Researcher: The target is a pyridoxamine 5'-phosphate oxidase-related FMN-binding protein from Bacillota: MGKLTAEMKEFIEDVKLCVAATADSNGMPNASFKGTIQVLDDENLVFADIFSAKTRKNLQENNKICIVVADHKKMVGYQFKGEAELLDQGELYDKVCSAVEGLNLNLPKPTYVVKIKVTEIYPAPAAS

The starting antibody Fv, numbered sequentially along each chain, is: VH: EVQLVQSGAEVKKPGESLKISCKGSGYSFLNYFIGWVRQMPGKGLEWMGIIYPGGGLTRYSPSFQGQVTISADKSITTAYLQWSSLKASDTAMYYCARTEAFGVDNNFDLWGQGTLVTVSS VL: DIVMTQTPLSSPVTLGQPASISCRSSQSLLYKGKFDVLSWLQQRPGQPPRLLIYEASKRYSGVPDRFSGSGAGTDFTLKISRVEAEDVGVYYCMQLFQAPFTFGGGTKVEIK

Predicted structure:
């Protein structure tokens, strides 16, 4: 039901465009580019939030999220819908932060790592 | 296919400039750091530095700071390694490699095929 | 800088027999007490390096299960359970814990 196929995992890893869509408790949407979306396992995606305070605020109020992953050249993609968990500690967060800390690049540490339990998957564009 | 393709072998004289390239394809270029590694003839591997094209940030190993320039052109998904004045001691194989920025696995999972640079008087 | 020391420098092995390579770091590679930021690379003759193991013990996708990594903190081991002809090459450990990132000196595996 929200299970990522091998084809979907390959598509995500080969993607040129990724957008996260969230909404506040009143339903006001926000969409932003995400450059760090990764497949965690068959049911979960993950990304680091470095630059998107509004995405964080929305997910704190409303944990629903849609990740659009698209290949602009082929005009195909997926919508991965699910529920977000905001992590600011623990092994997953530490793994995301470890390279940044080791490199000392003056990059901001992620405020959180967003783990997404995928519950629904749709084509993008939608099939008619 | 996901790959890093490096520019071809170079034969140069001391004092000449050189810019070699590493083109990433088949993956989201802005999601990765690109590192450069030197291997002198018959020797091991040395990390030279790294660039984050997505944030425009660069870090050099102290041994290479001021000796080379690392840069990238996001529009053509290419990283560069550049010398303003080559020395005979720059004769080596040069590799680029990627590691995911803010990824959960800390590794250089993909390497270019290498660029042989020969600097002879 | 973190110094990475590999032993042996050369490991001639009879085909089908095991090989074991040691890597020692000058300081702990254990990030926040949770995971070791240590990779193992293989460089076959005339080829670029190839990732085998990350986080000390995790096999990268497509790497045969005859390769295994172990150890923690400052002492790490790469084992090849049954050496095949294609395993000839130089093996490097690499730390990604702290820049400058550093490599061990390499261990050449060759068939007797």
């Amino acid at each position: 039901m929200g299970k990522l196929t091998a084809e979907m995992k390959e598509f995500i890893e080969d993607v040129k465009l990724c957008v996260a869509a969230t909404a506040d408790s009143n339903g006001m949407p926000n969409a932003s580019f995400k450059g760090t979306i990764q497949v965690l396992d068959d049911e979960n995606l993950v990304f680091a939030d470095i630059f998107s305070a509004k995405t964080r605020k929305n997910l704190q109020e409303n944990n629903k999220i849609c990740i659009v992953v698209a290949d602009h050249k082929k005009m195909v993609g997926y919508q991965f819908k699910g529920e977000a968990e905001l992590l600011d500690q623990g092994e997953l967060y530490d793994k995301v932060c470890s390279a940044v800390e080791g490199l000392n690049l003056n990059l901001p540490k992620p405020t959180y790592v967003v783990k997404i339990k995928v519950t629904e998957i749709y084509p993008a564009p939608a099939a008619s | 296919e996901v790959q890093l393709v490096q520019s071809g072998a170079e034969v140069k004289k001391p004092g000449e400039s050189l810019k070699i390239s590493c083109k990433g394809s088949g993956y989201s270029f802005l999601n990765y750091f690109i590192g450069w590694v030197r291997q002198m003839p018959g020797k091991g591997l040395e990390w030279m530095g790294i660039i984050y094209p997505g944030g425009g940030l660069t870090r050099y190993s102290p041994s290479f700071q001021g000796q080379v320039t690392i840069s990238a052109d996001k529009s053509i998904t290419t990283a560069y390694l550049q010398w303003s004045s080559l020395k005979a001691s720059d004769t080596a194989m040069y590799y680029c490699a990627r590691t995911e920025a803010f990824g959960v696995d800390n590794n250089f999972d993909l390497w270019g095929q290498g660029t042989l640079v020969t600097v002879s008087s | 800088d973190i110094v990475m020391t590999q032993t042996p420098l050369s490991s001639p092995v009879t085909l089908g027999q095991p090989a074991s390579i040691s890597c020692r770091s000058s300081q702990s590679l254990l990030y926040k007490g949770k995971f070791d930021v240590l990779s193992w690379l293989q460089q076959r003759p005339g080829q670029p390096p190839r990732l085998l193991i990350y986080e000390a013990s995790k096999r990268y996708s497509g790497v045969p299960d005859r390769f295994s990594g172990s150890g923690a903190g400052t002492d790490f081991t790469l084992k090849i359970s049954r050496v095949e002809a294609e395993d000839v090459g130089v093996y490097y450990c690499m730390q990604l814990f702290q820049a400058p990132f550093t490599f061990g000196g390499g261990t050449k595996v060759e068939i007797k």

Modeller: All structures and binding outcomes here are computed predictions about the interface, with no measurements to support them.

Researcher: What happens with light-chain Y31R and F101Y together?

Modeller: The modelled interface deteriorates sharply. In the parent, meaning the best design so far, light-chain Y31 lies against target D94, S98 and E101 and hydrogen-bonds to that glutamate. Light-chain F101 touches target L103. Arginine removes one aromatic ring, while tyrosine adds a polar hydroxyl to the other. The mutant cannot be placed reliably on the target, and the pairing leaves each mutation's share unclear.

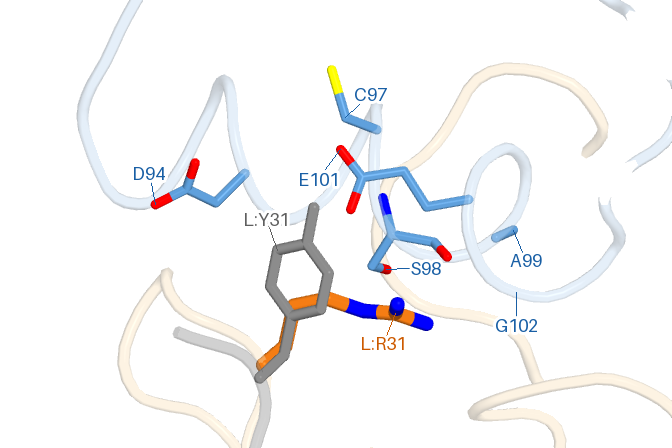
Light-chain Y31R, overlaid on the parent's pose, with the old side chain gray, the new one orange and target residues including D94, S98 and E101 blue. Only one of the repeated predictions is pictured each time, with dashes for its possible hydrogen bonds; some don't hold up in repeat predictions, and the text doesn't count them.

Researcher: What about heavy-chain A101I?

Modeller: It gives a predicted loss. This CDR-H3 alanine only grazes target T36. The bulkier, branched isoleucine may be hard to accommodate in this parent's loop, but the mutant's placement is too uncertain to show a cause.

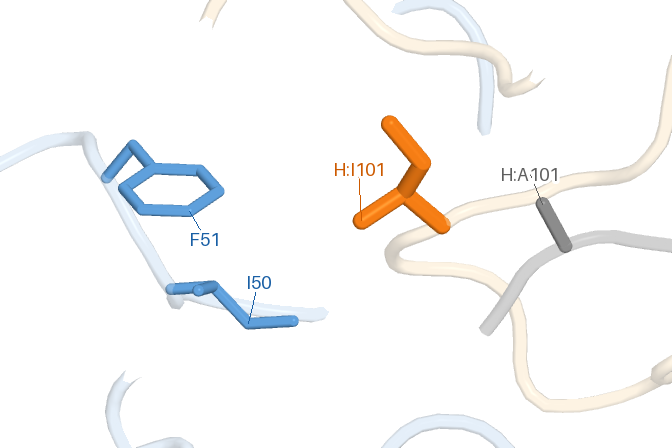
Heavy-chain A101I with target I50 and F51.

Researcher: And next door, heavy-chain F102L?

Modeller: The modelled interface deteriorates. The phenylalanine sits against a hydrophobic patch formed by target I50, V96, V100 and L107. Leucine is also hydrophobic, but smaller and without a flat ring, so it probably covers the patch less well. There is no dependable pose to confirm that.

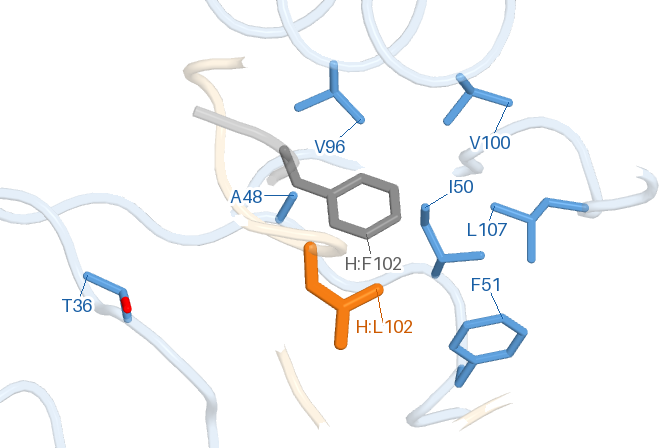
Heavy-chain F102L with target I50, V96, V100 and L107.

Researcher: How does light-chain Y31K fare?

Modeller: The predicted loss is large, and no trustworthy pose emerges. Lysine might seem suited to the acidic target residues D94 and E101. However, this CDR-L1 tyrosine offers both a broad face against the helix and a hydrogen bond, and a flexible, positive side chain apparently cannot replace them.

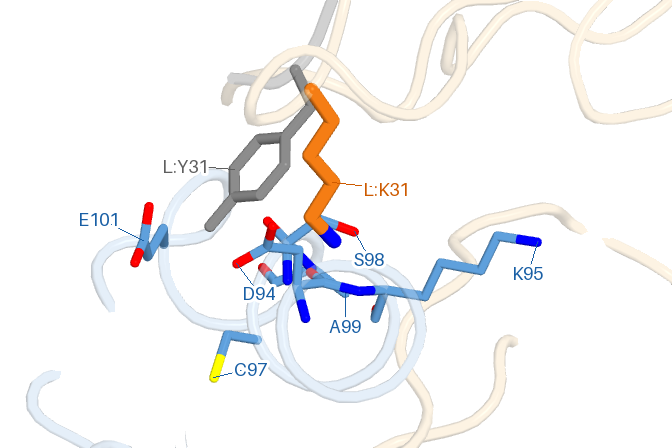
Light-chain Y31K, overlaid on the parent's pose, with target D94, S98 and E101.

Researcher: What comes of combining heavy-chain R59H and F102M?

Modeller: A large predicted loss. In the parent, heavy-chain R59 reaches from CDR-H2 to hydrogen-bond with the backbone of target L103 and N104, and rests against L105. Histidine may be too short to do the same, while methionine removes the ring from the hydrophobic patch. Either could matter, and the new contacts cannot be read with confidence.

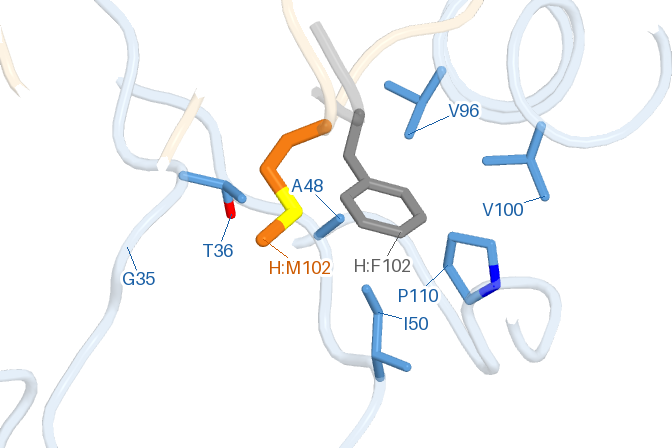
Heavy-chain F102M, overlaid on the parent's pose, with target I50, V96 and V100.

Researcher: What does light-chain A99L do?

Modeller: The modelled interface deteriorates badly. The backbone of this CDR-L3 alanine hydrogen-bonds to the backbone of target G102. Such a close approach may leave little room for leucine, although without a reliable pose, crowding remains an inference.

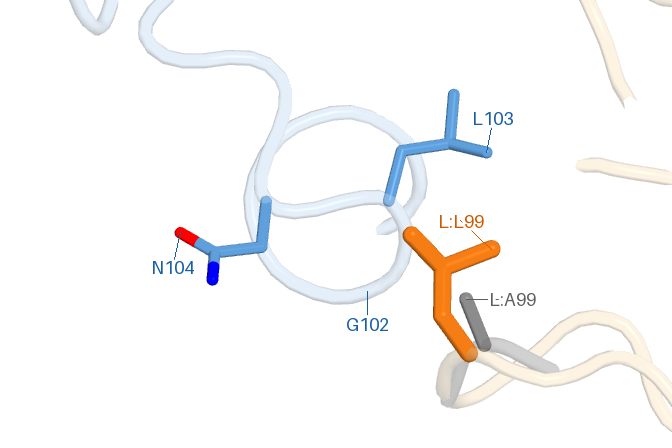
Light-chain A99L, overlaid on the parent's pose, with target G102, L103 and N104.

Researcher: And heavy-chain G103Y?

Modeller: That brings a large predicted loss. The CDR-H3 glycine lightly brushes target Q38, K95 and V96, and the mutant has no convincing placement. Glycine fits tight spaces and allows unusual backbone angles, so it may be valuable here despite making so little contact.

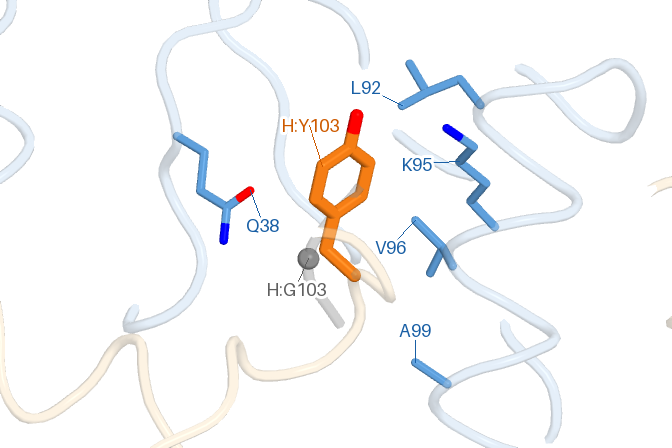
Heavy-chain G103Y with target Q38, K95 and V96.

Researcher: How about heavy-chain F102Y with light-chain K34S?

Modeller: The modelled interface improves, and this mutant replaces the starting design as the parent. Heavy-chain Y102 still lies against target I50, V96 and V100, and exchanges L107 for A48 and P110. Its hydroxyl hydrogen-bonds to the backbone of target P108, and its own backbone bonds to target Q38. Tyrosine seems to suit a hydrophobic patch with a polar group at its edge.

Light-chain S34 gives up the lysine's salt bridge to target D94 and only skims E91 and D94. Light-chain K32 loses its bridge to that aspartate too, while heavy-chain E100 trades a hydrogen bond to target Q38 for a salt bridge with target K16. This mutant alone cannot assign the gain to either mutation.

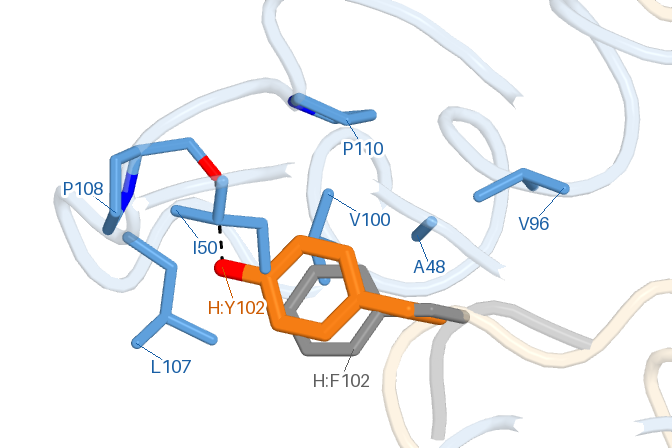
Heavy-chain F102Y with target A48, I50, V96, V100, P108 and P110.

Researcher: On that parent, what do light-chain Y31L and F35Y do?

Modeller: They cause a steep predicted loss. Both original rings lie along the target helix, light-chain Y31 against target D94, S98 and E101, and light-chain F35 against target D94, K95 and S98. Leucine cannot form the side-chain hydrogen bond to target E101. The result fits a need for light-chain Y31, but the pose is uncertain and F35Y may contribute.

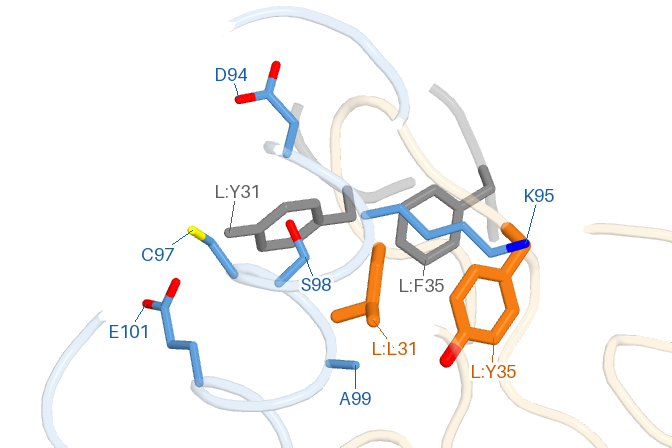
Light-chain Y31L and F35Y with target D94, K95, S98 and E101.

Researcher: What does heavy-chain A101I do in the current parent?

Modeller: This time it yields a predicted gain and is carried forward. Where alanine grazes target T36, isoleucine brushes target V96, A99, V100 and L107. Elsewhere, heavy-chain framework residue W47 meets target L103, light-chain K32 forms a salt bridge with target E101, and light-chain S34 settles against target E91. Heavy-chain N31 and L57 lose their packing against target G35 and L105 respectively, and heavy-chain R59 loses its bond to target N104.

The isoleucine's faint contacts explain little. Since the same mutation hurts the starting design, its effect depends on heavy-chain F102Y, light-chain K34S or both, perhaps through how CDR-H3 sits.

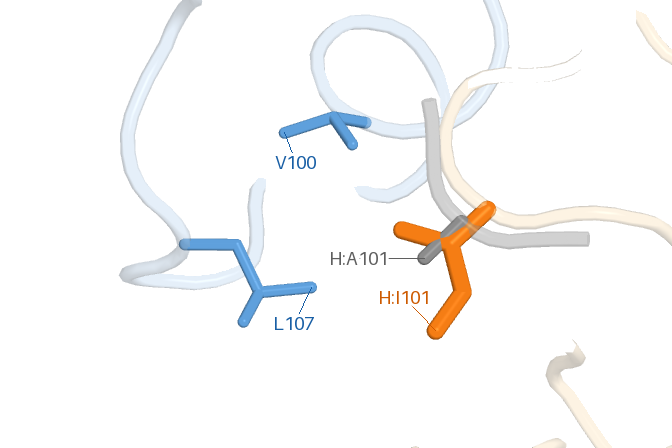
Heavy-chain A101I with target V100 and L107.

Researcher: And heavy-chain E100P?

Modeller: The modelled interface improves, making this mutant the parent. The glutamate has a salt bridge with target K16 but also sits near the like-charged target E13. Proline gives up both and just touches target A99. Heavy-chain V104 gains contact with target L40, though light-chain E55 now lies near another acid, target E91. Relief of the repulsion from E13 or a stiffer CDR-H3 could explain the gain, but the contacts do not settle it.

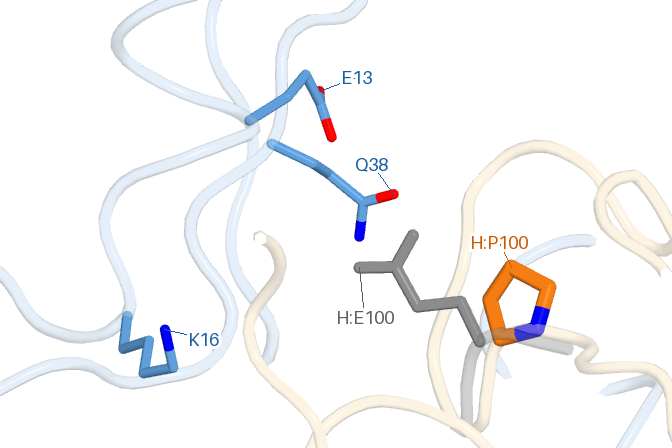
Heavy-chain E100P with target E13, K16 and Q38.

Researcher: What is the effect of heavy-chain Y102L?

Modeller: A large predicted loss. Leucine keeps the backbone hydrogen bond to target Q38 and the contacts with A48, V96 and P110, but loses those with I50 and V100 and the bond to P108. Heavy-chain V104 also stops packing against target Q38. As in the starting design, leucine appears too small to span this patch.

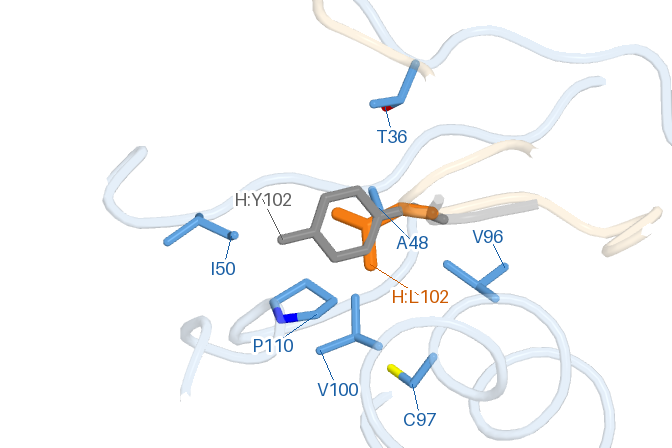
Heavy-chain Y102L with target A48, I50, V96, V100 and P110.

Researcher: What about heavy-chain F33L together with Y102G?

Modeller: The modelled interface deteriorates severely. Heavy-chain F33, in CDR-H1, covers target L103, L105 and L107, whereas leucine reaches only L103. Heavy-chain G102 hardly meets the hydrophobic patch and makes none of the tyrosine's hydrogen bonds.

The pose also shifts. Heavy-chain W47 and I50 leave target L103, and heavy-chain N31 loses its hydrogen bond to target G35. New packing of heavy-chain N31 and Y32 against target G35, and of heavy-chain Y52 against target F51, does not compensate. Removing both rings probably unseats the antibody, though their effects cannot be separated.

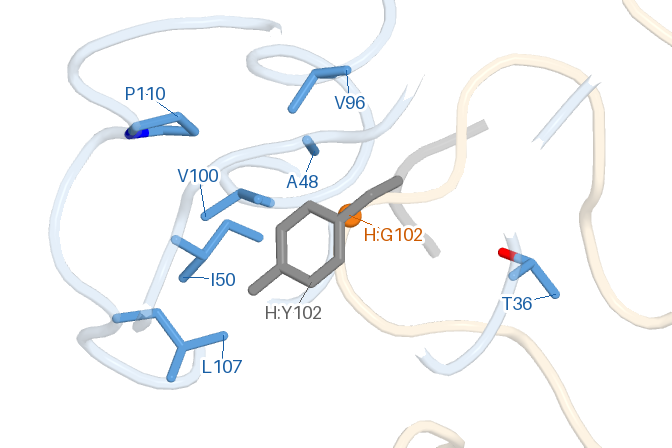
Heavy-chain Y102G with target A48, I50, V96 and V100.

Researcher: And heavy-chain Y102F?

Modeller: The result is a predicted loss. Phenylalanine keeps the same packing partners and the backbone bond to target Q38, but lacks the hydroxyl that bonds to target P108. Light-chain S34 also loses a hydrogen bond that it makes to target D94 in the parent, while light-chain E55 is no longer close to target E91. This single mutation shows that the predictions favor the hydroxyl, plausibly for its bond to the target backbone.

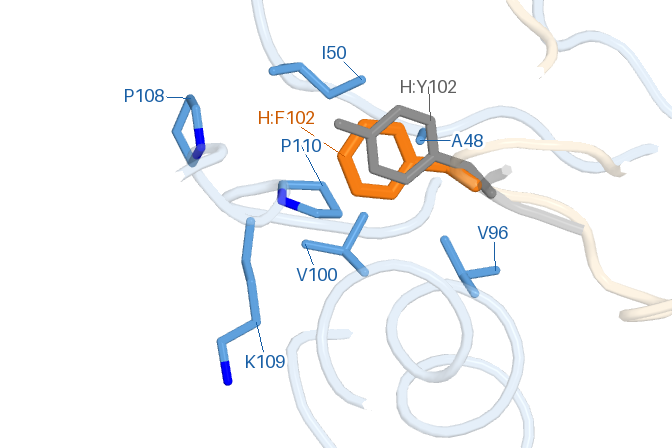
Heavy-chain Y102F with target I50, V96, V100, P108 and P110.

Researcher: Which design is best overall?

Modeller: The one with heavy-chain E100P, A101I and F102Y plus light-chain K34S. It shows a large predicted gain over the start and has a confidently modelled interface. Its sequence is: VH: EVQLVQSGAEVKKPGESLKISCKGSGYSFLNYFIGWVRQMPGKGLEWMGIIYPGGGLTRYSPSFQGQVTISADKSITTAYLQWSSLKASDTAMYYCARTPIYGVDNNFDLWGQGTLVTVSS VL: DIVMTQTPLSSPVTLGQPASISCRSSQSLLYKGSFDVLSWLQQRPGQPPRLLIYEASKRYSGVPDRFSGSGAGTDFTLKISRVEAEDVGVYYCMQLFQAPFTFGGGTKVEIK

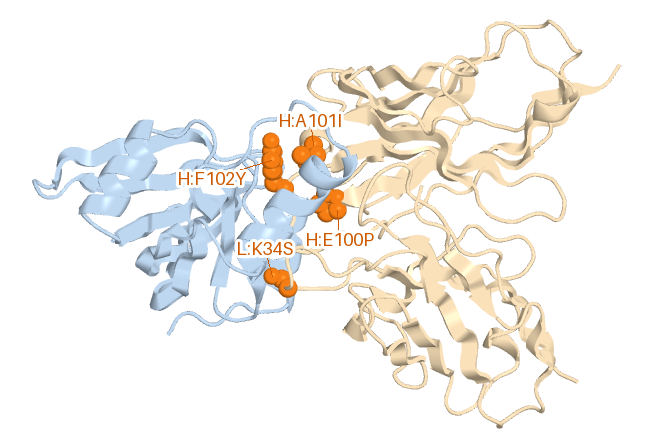
The whole final complex, with the target pale blue, the binder pale orange and the side chains that differ from the start as orange spheres.

Researcher: What does this target want from a binder?

Modeller: The predictions favor tyrosine at heavy-chain 102, with its ring against target A48, I50, V96, V100 and P110 and its hydroxyl bonded to the P108 backbone. With that tyrosine and light-chain S34 present, they also favor heavy-chain I101 and then P100. Along the target helix, they favor keeping light-chain Y31.

Heavy-chain F33, W47, I50, Y52 and L57 and light-chain F101 supply hydrophobic cover for target L103, L105 and L107, though none is changed alone. Backbone hydrogen bonds tie heavy-chain Y102 and V104 to target Q38, and light-chain A99 to target G102.

The predictions argue against bulky side chains at heavy-chain 103 or light-chain 99, against losing the ring or hydroxyl at heavy-chain 102, and against trading light-chain Y31 for a positive charge merely because the target nearby is acidic.